Designing a nanobody against a bacterial bAvd-like domain-containing protein

Target sequence: MKYPKIERYSLGQMTQAKILELVECVLTASSTPERSRVEILFRASALLDLVKLQIRLGYEVQALNEKYYLTLQTKLQEIGKMLGGWIKTTTKGAR

Starting nanobody, numbered sequentially along its chain: DVQLVESGGGLVQPGGSLRLSCAASESVPPWLLAAWYRQGPGEQRELVAVIKLTGKALYADSVKGRFTISRDNAKNMVYLLMSNLRPEDTAVYYCNRLSKGPWGQGTQVTVSS

In silico complex, binder last:
């Protein structure tokens, strides 16, 4: 069953907004002293979890086809690995 | 803004255990992020542990292996289980949405002989 076009558009706008928040967190972390950086990075990680869910909802409501869905989830997983590594080095360096 | 209320603090001997609780003052959906902080006498507030809605957690090195952060999303509660307590764990403990929103009054934990 397809959702109405306006509801699919609203989900897309919400997803874009959270992606922008994620980008802002990553950029802020780059300019934050290492001792204070972990909180912002963990927030970015939580935003990434939300984006992954929103992308899955987009697929389930037929706003994304399977190829685009799998491509986006793969890229989101790569970002997760980067954030995980960055959090690890940041907590180690803060010692 | 949602108020957070800490409880479960008290006086305990070294090596003892306590479980702290964090509740929202009103009915709200489970938080994306929840964290425990602590502040000892004359010290700055420091992050102790943080947990995502998914249950993944991060700990300060000083408490790793002794403290466990957890959450009960059905009750909208966040907990900190503190084990093998040491005098240096003495502090006022606060919960927060990772430095977002106002701080509560906290709950005092005192580890003393």
């Amino acid at each position: 069953m397809k959702y109405p076009k306006i509801e699919r558009y609203s989900l897309g706008q919400m997803t874009q907004a959270k992606i922008l928040e994620l980008v802002e967190c990553v950029l802020t972390a780059s300019s934050t002293p290492e001792r204070s950086r972990v909180e912002i990075l963990f927030r970015a990680s939580a935003l990434l979890d939300l984006v992954k869910l929103q992308i899955r909802l987009g697929y389930e409501v037929q706003a994304l086809n399977e190829k685009y869905y799998l491509t986006l989830q793969t890229k989101l997983q790569e970002i997760g690995k980067m954030l995980g590594g960055w959090i690890k080095t940041t907590t180690k360096g803060a010692r | 803004d949602v108020q957070l209320v800490e409880s479960g603090g008290g006086l305990v001997q070294p090596g003892g255990s306590l479980r702290l609780s964090c509740a929202a003052s009103e009915s709200v959906p489970p938080w994306l992020l929840a964290a425990w902080y602590r502040q000892g006498p004359g010290e700055q507030r420091e992050l102790v542990a943080v947990i995502k809605l998914t249950g993944k957690a991060l700990y300060a090195d000083s408490v790793k292996g002794r403290f466990t952060i957890s959450r009960d999303n059905a009750k909208n509660m966040v907990y900190l289980l503190m084990s093998n307590l040491r005098p240096e764990d003495t502090a006022v403990y606060y919960c927060n949405r990772l430095s977002k929103g106002p701080w509560g009054q906290g709950t005092q934990v005192t580890v003393s002989s």

All structures and binding effects described here are computed, not measured.

1. What happens when the nanobody takes L32Y and L33E in CDR1, plus L58Q in CDR2? The variant is predicted to impair binding. Originally, L32 touches target A46, L33 lies against F42, R43 and A46, and L58 meets F42, I87 and T91. The variant cannot be placed reliably. Putting polar groups against largely nonpolar surfaces may be costly, but no single substitution can be blamed. The starting nanobody remains the working design.

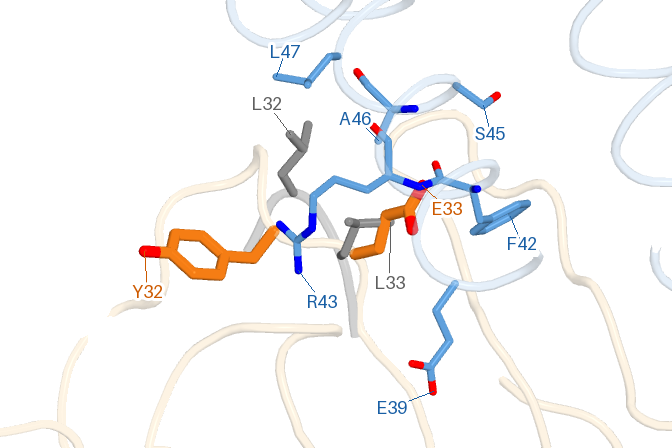
L33E and L32Y near target F42, R43 and A46, with the variant laid onto the earlier design's pose (old side chains gray, new ones orange, target residues blue). Only one of the repeated predictions is pictured each time, with dashes for its possible hydrogen bonds; the discussion ignores those that don't recur across predictions.

2. How does L33N fare alone? It comes out behind in the prediction and is dropped. Leucine covers target F42, R43 and A46, while asparagine leaves the binding arrangement uncertain. An amide of similar size probably suits the phenyl ring and alanine methyl group less well than a hydrocarbon does.

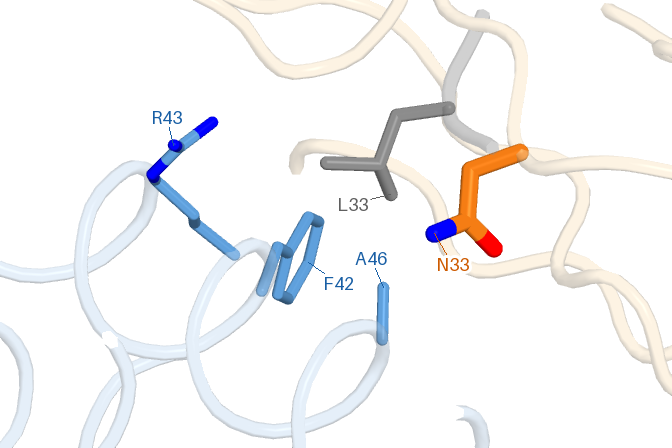
L33N with target F42, R43 and A46.

3. What does K52W do in CDR2? This substitution is predicted to destabilize the complex. The lysine rests against target F42, A46 and D49, hydrogen-bonds to S45 and forms a salt bridge with D49. Tryptophan cannot make that bridge, which may matter in this background, though no dependable structure emerges to show it. The working design keeps K52.

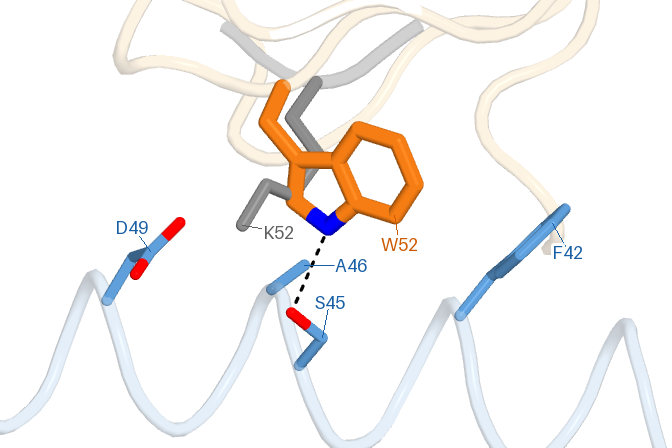
K52W with target F42, S45, A46 and D49.

4. What about L53F, one position along? It is predicted to improve binding. Leucine has no lasting contact with the target, whereas phenylalanine lies against D49 and L50. Nanobody T54 also reaches D49, although L58 loses touch with target I87. The larger, flat side chain likely helps by burying more of the helix surface. F53 joins the working design.

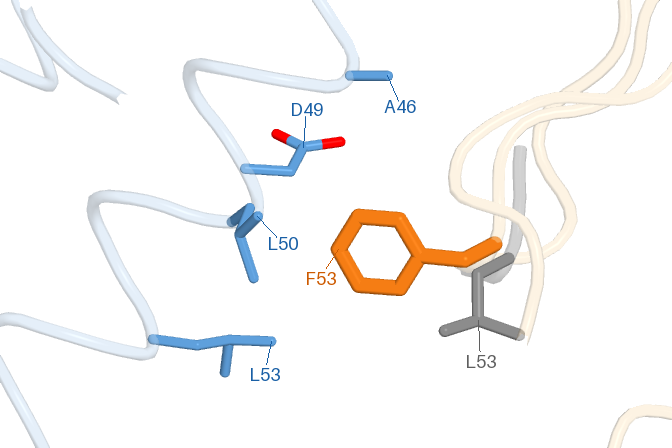
L53F with target A46, D49, L50 and L53.

5. What follows from combining P29S in CDR1 with K52W and L58Y? The variant comes out ahead in the prediction. Position 29 makes no regular target contact before or after. Like the lysine, W52 lies against target F42, S45 and A46 and hydrogen-bonds to S45, while Y58 keeps the leucine's contacts with F42 and T91. The salt bridge from position 52 disappears, but nanobody K56 now pairs with D49 and hydrogen-bonds to S45. This handover may explain why tryptophan is acceptable here, unlike in variant 3, although the background now also includes F53. The individual contributions are unresolved, and all three substitutions are carried forward.

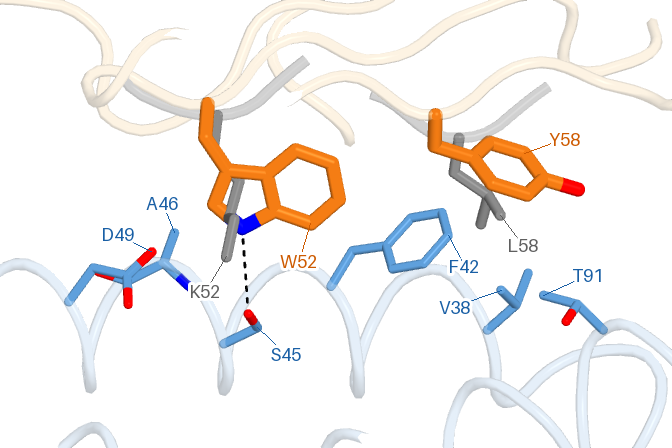
K52W and L58Y with target F42, S45, A46, D49 and T91.

6. How does the design respond to S99P in CDR3? The substitution is predicted to stabilize the complex. Serine has no persistent partner on the target, but proline nestles against R43, and neighboring nanobody K100 gains a salt bridge with target E39. Proline restricts the backbone, so it may hold the loop in a shape that presents the lysine to the glutamate. The working design takes P99.

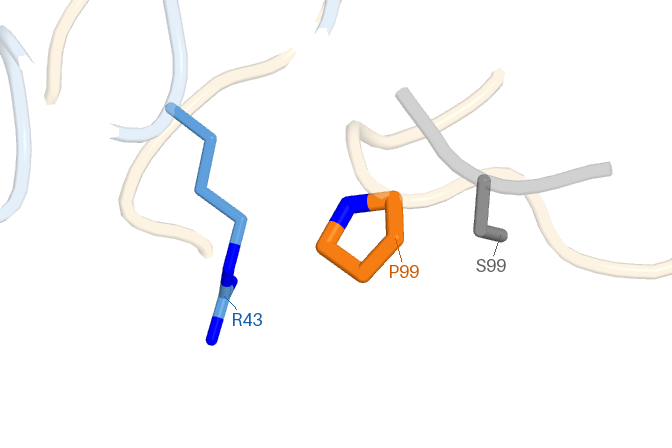
S99P with target R43.

7. What is the effect of W52Y, F53I and K100E together? They are predicted to diminish binding sharply and are discarded. In the working design, W52 covers target F42, S45 and A46, F53 meets D49 and L50, and K100 pairs with E39. The variant has no trustworthy placement. Both CDR2 side chains shrink, and E100 would bring a negative charge toward E39, so several causes are plausible.

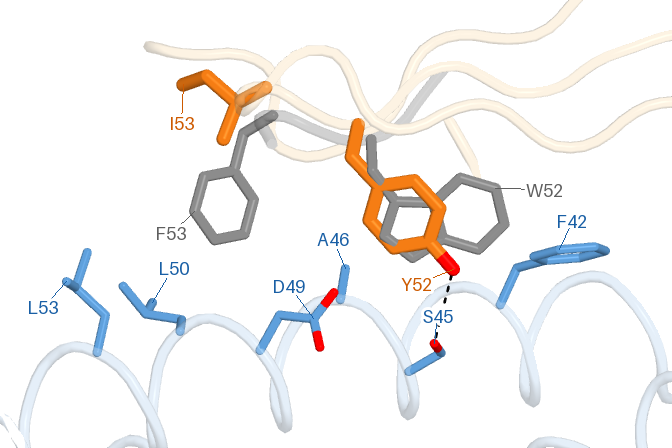
W52Y and F53I with target F42, S45, A46, D49 and L50.

8. Where do L32S, F53N and L98I leave the design? This variant comes out far behind in the prediction, and none of it is kept. By this stage nanobody L32 touches target L47 and L50, F53 touches D49 and L50, and L98 in CDR3 touches E39. How the variant would sit is unclear. Small polar residues at 32 and 53 could strip the nonpolar cover from target L50, but their effects cannot be separated from that of L98I.

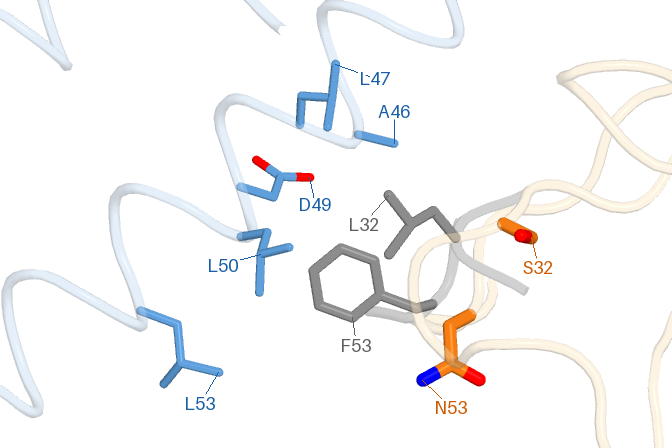
F53N and L32S with target A46, L47, D49 and L50.

9. What happens with Y58G? Binding is predicted to be greatly impaired. Tyrosine leans on target F42 and T91, as leucine did earlier. Glycine has no side chain to offer them and makes the backbone more flexible, either of which could explain why no convincing complex is found. Y58 stays.

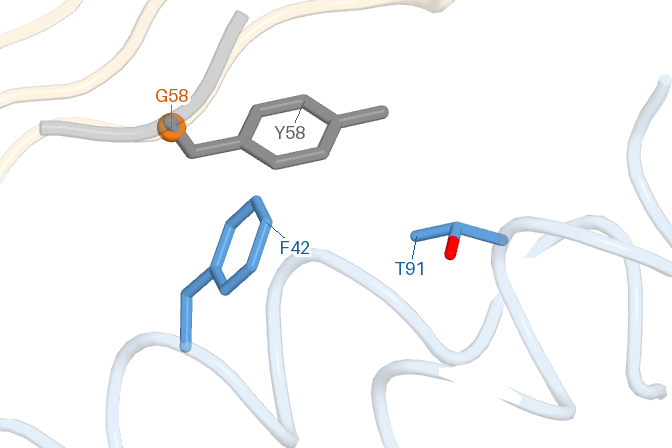
Y58G with target F42 and T91.

10. How does P99W compare with the working design? It is predicted to destabilize the complex, so proline is retained. Tryptophan still touches target R43, but the salt bridge between nanobody K100 and target E39 is lost. That bridge is also absent with serine at 99, which suggests that proline's value lies partly in positioning its neighbor.

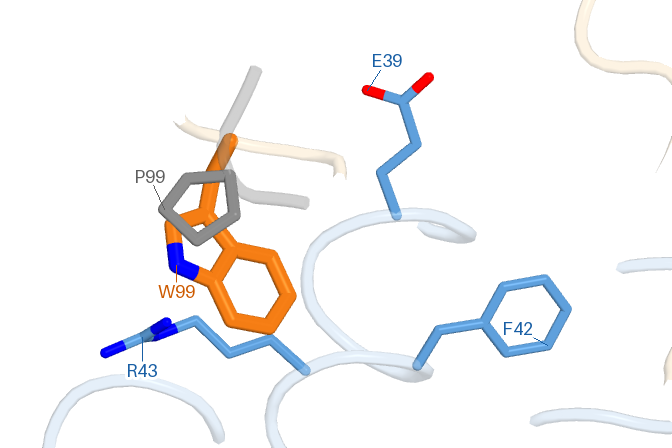
P99W with target E39, F42 and R43.

11. What does L98I do by itself? It is predicted to boost binding and enters the working design. Both isomers lie against target E39, and nanobody L32 regains contact with target A46. Isoleucine branches closer to the backbone and may subtly adjust how the nanobody sits, though the contacts do not fully explain the gain. Its presence in variant 8 shows how a combination can conceal a useful substitution.

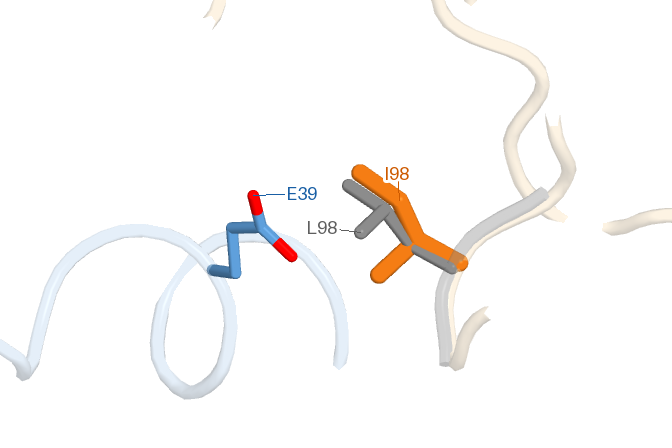
L98I with target E39.

12. What comes of L33S, F53Y and P99T in one variant? The set is predicted to destabilize the complex severely and is not adopted. It alters nanobody L33 against target F42, R43 and A46, F53 against D49 and L50, and P99 against R43. No reliable arrangement results. Each substitution adds a hydroxyl to a nonpolar position, and threonine also removes proline's backbone constraint, so the cost may be shared.

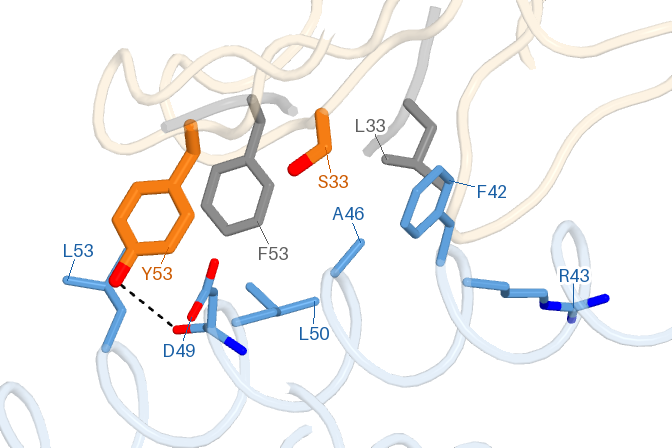
F53Y and L33S with target F42, R43, A46, D49 and L50.

13. And W52V with P99W and K100R? Together they come out far behind in the prediction, leaving the working design unchanged. The variant's position on the target is unresolved. Valine is much smaller than W52, which spans target F42, S45 and A46, and its side chain cannot hydrogen-bond to S45. P99W, beside target R43, was already unfavorable alone. Arginine keeps the positive charge that K100 offers E39, but its own effect is unknown.

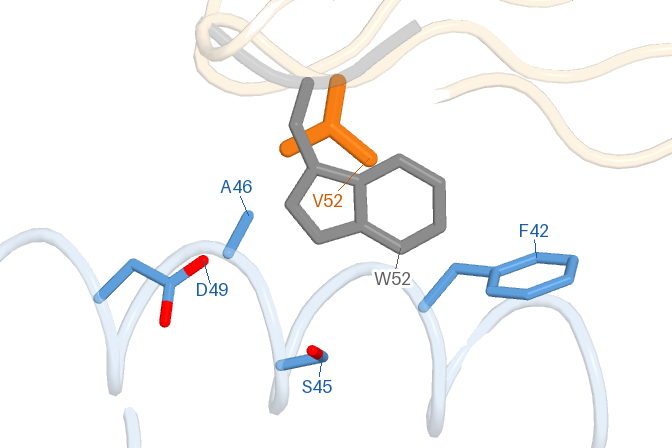
W52V with target F42, S45, A46 and D49.

14. What does F53I do without other substitutions? It is predicted to diminish binding greatly, and F53 is kept. Phenylalanine reaches target D49 and L50, whereas the isoleucine variant cannot be positioned with any certainty. The original leucine also lacked stable contacts here, so nonpolar character alone seems insufficient, and the ring's reach and shape probably matter.

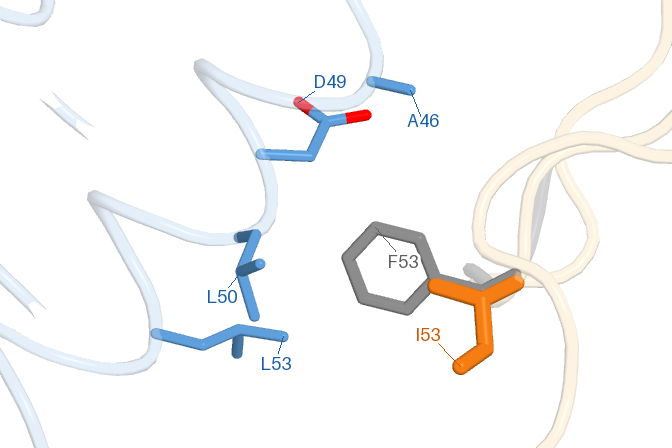
F53I with target A46, D49, L50 and L53.

15. How does F53Y behave on its own? It is predicted to impair binding strongly and is rejected. Tyrosine makes a hydrogen bond to the backbone of target L50, but phenylalanine's close fit against D49 and L50 is gone, as is the contact between nanobody T54 and D49. Accommodating the hydroxyl may displace the ring, with the new bond failing to repay the lost packing.

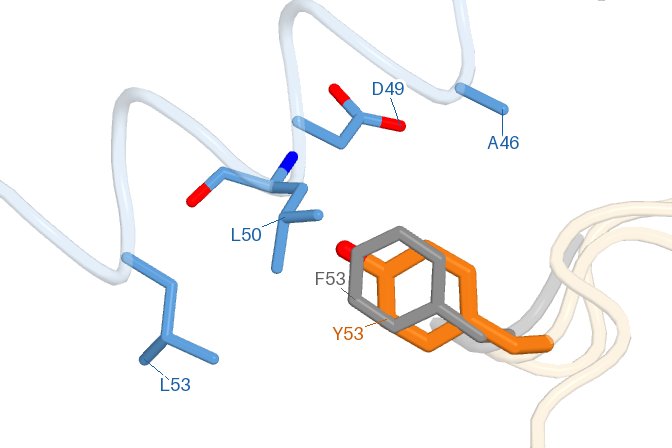
F53Y with target A46, D49, L50 and L53.

16. What is the result of I98D? The variant comes out far behind in the prediction, so I98 stays. Isoleucine sits against target E39, while aspartate yields no credible model of the complex. It likely repels the glutamate, and it lacks the hydrocarbon surface that both leucine and isoleucine provide.

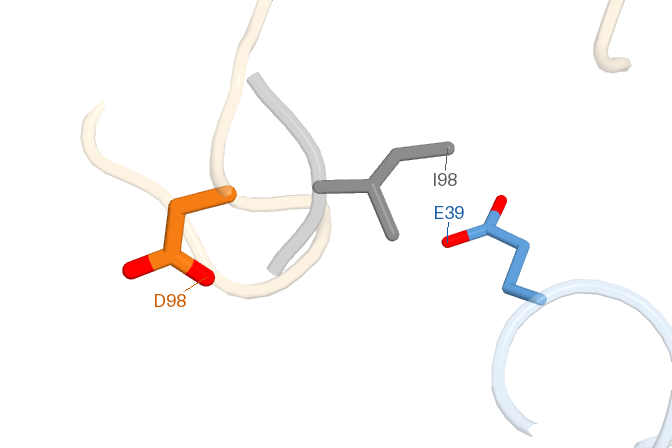
I98D near target E39, with the variant laid onto the earlier design's pose.

The best design overall is variant 11, carrying P29S, K52W, L53F, L58Y, L98I and S99P. It comes out far ahead of the starting nanobody in the prediction, and its interface is modelled with confidence.

Final sequence: DVQLVESGGGLVQPGGSLRLSCAASESVSPWLLAAWYRQGPGEQRELVAVIWFTGKAYYADSVKGRFTISRDNAKNMVYLLMSNLRPEDTAVYYCNRIPKGPWGQGTQVTVSS

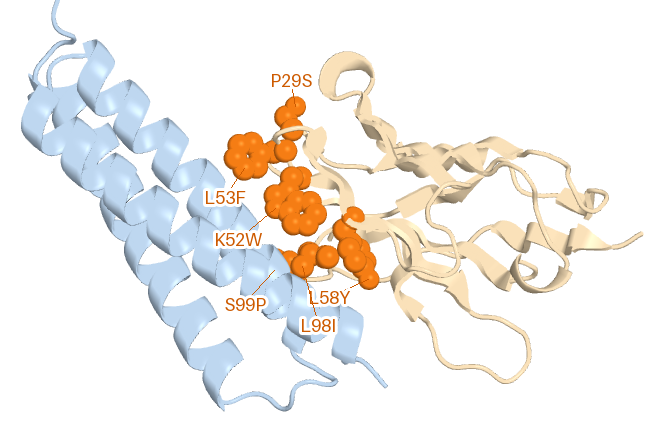
The whole final complex, with the target pale blue, the nanobody pale orange and side chains that differ from the start as orange spheres.

What does this target want from a binder? The predictions favor nonpolar and aromatic cover along its helical face. Target F42 is central, surrounded by nanobody L33, L47, V50, W52 and Y58. Leucine suits position 33, and position 58 appears to need a substantial side chain that also reaches target T91. Further along, nanobody L32 covers target A46, L47 and L50, while phenylalanine is the best residue tried at 53, against D49 and L50.

The favored designs also supply partners for the target's polar groups. Nanobody W52 and K56 hydrogen-bond to S45, and K56 pairs with D49. Target E39 receives a salt bridge from K100, a hydrogen bond from framework Y37 and nonpolar contact from I98, with P99 against target R43 apparently steadying the loop.

The predictions argue against asparagine at nanobody position 33, isoleucine or tyrosine at 53, glycine at 58, aspartate at 98 and tryptophan at 99. They also suggest caution in removing K52 unless another positive residue takes over at target D49.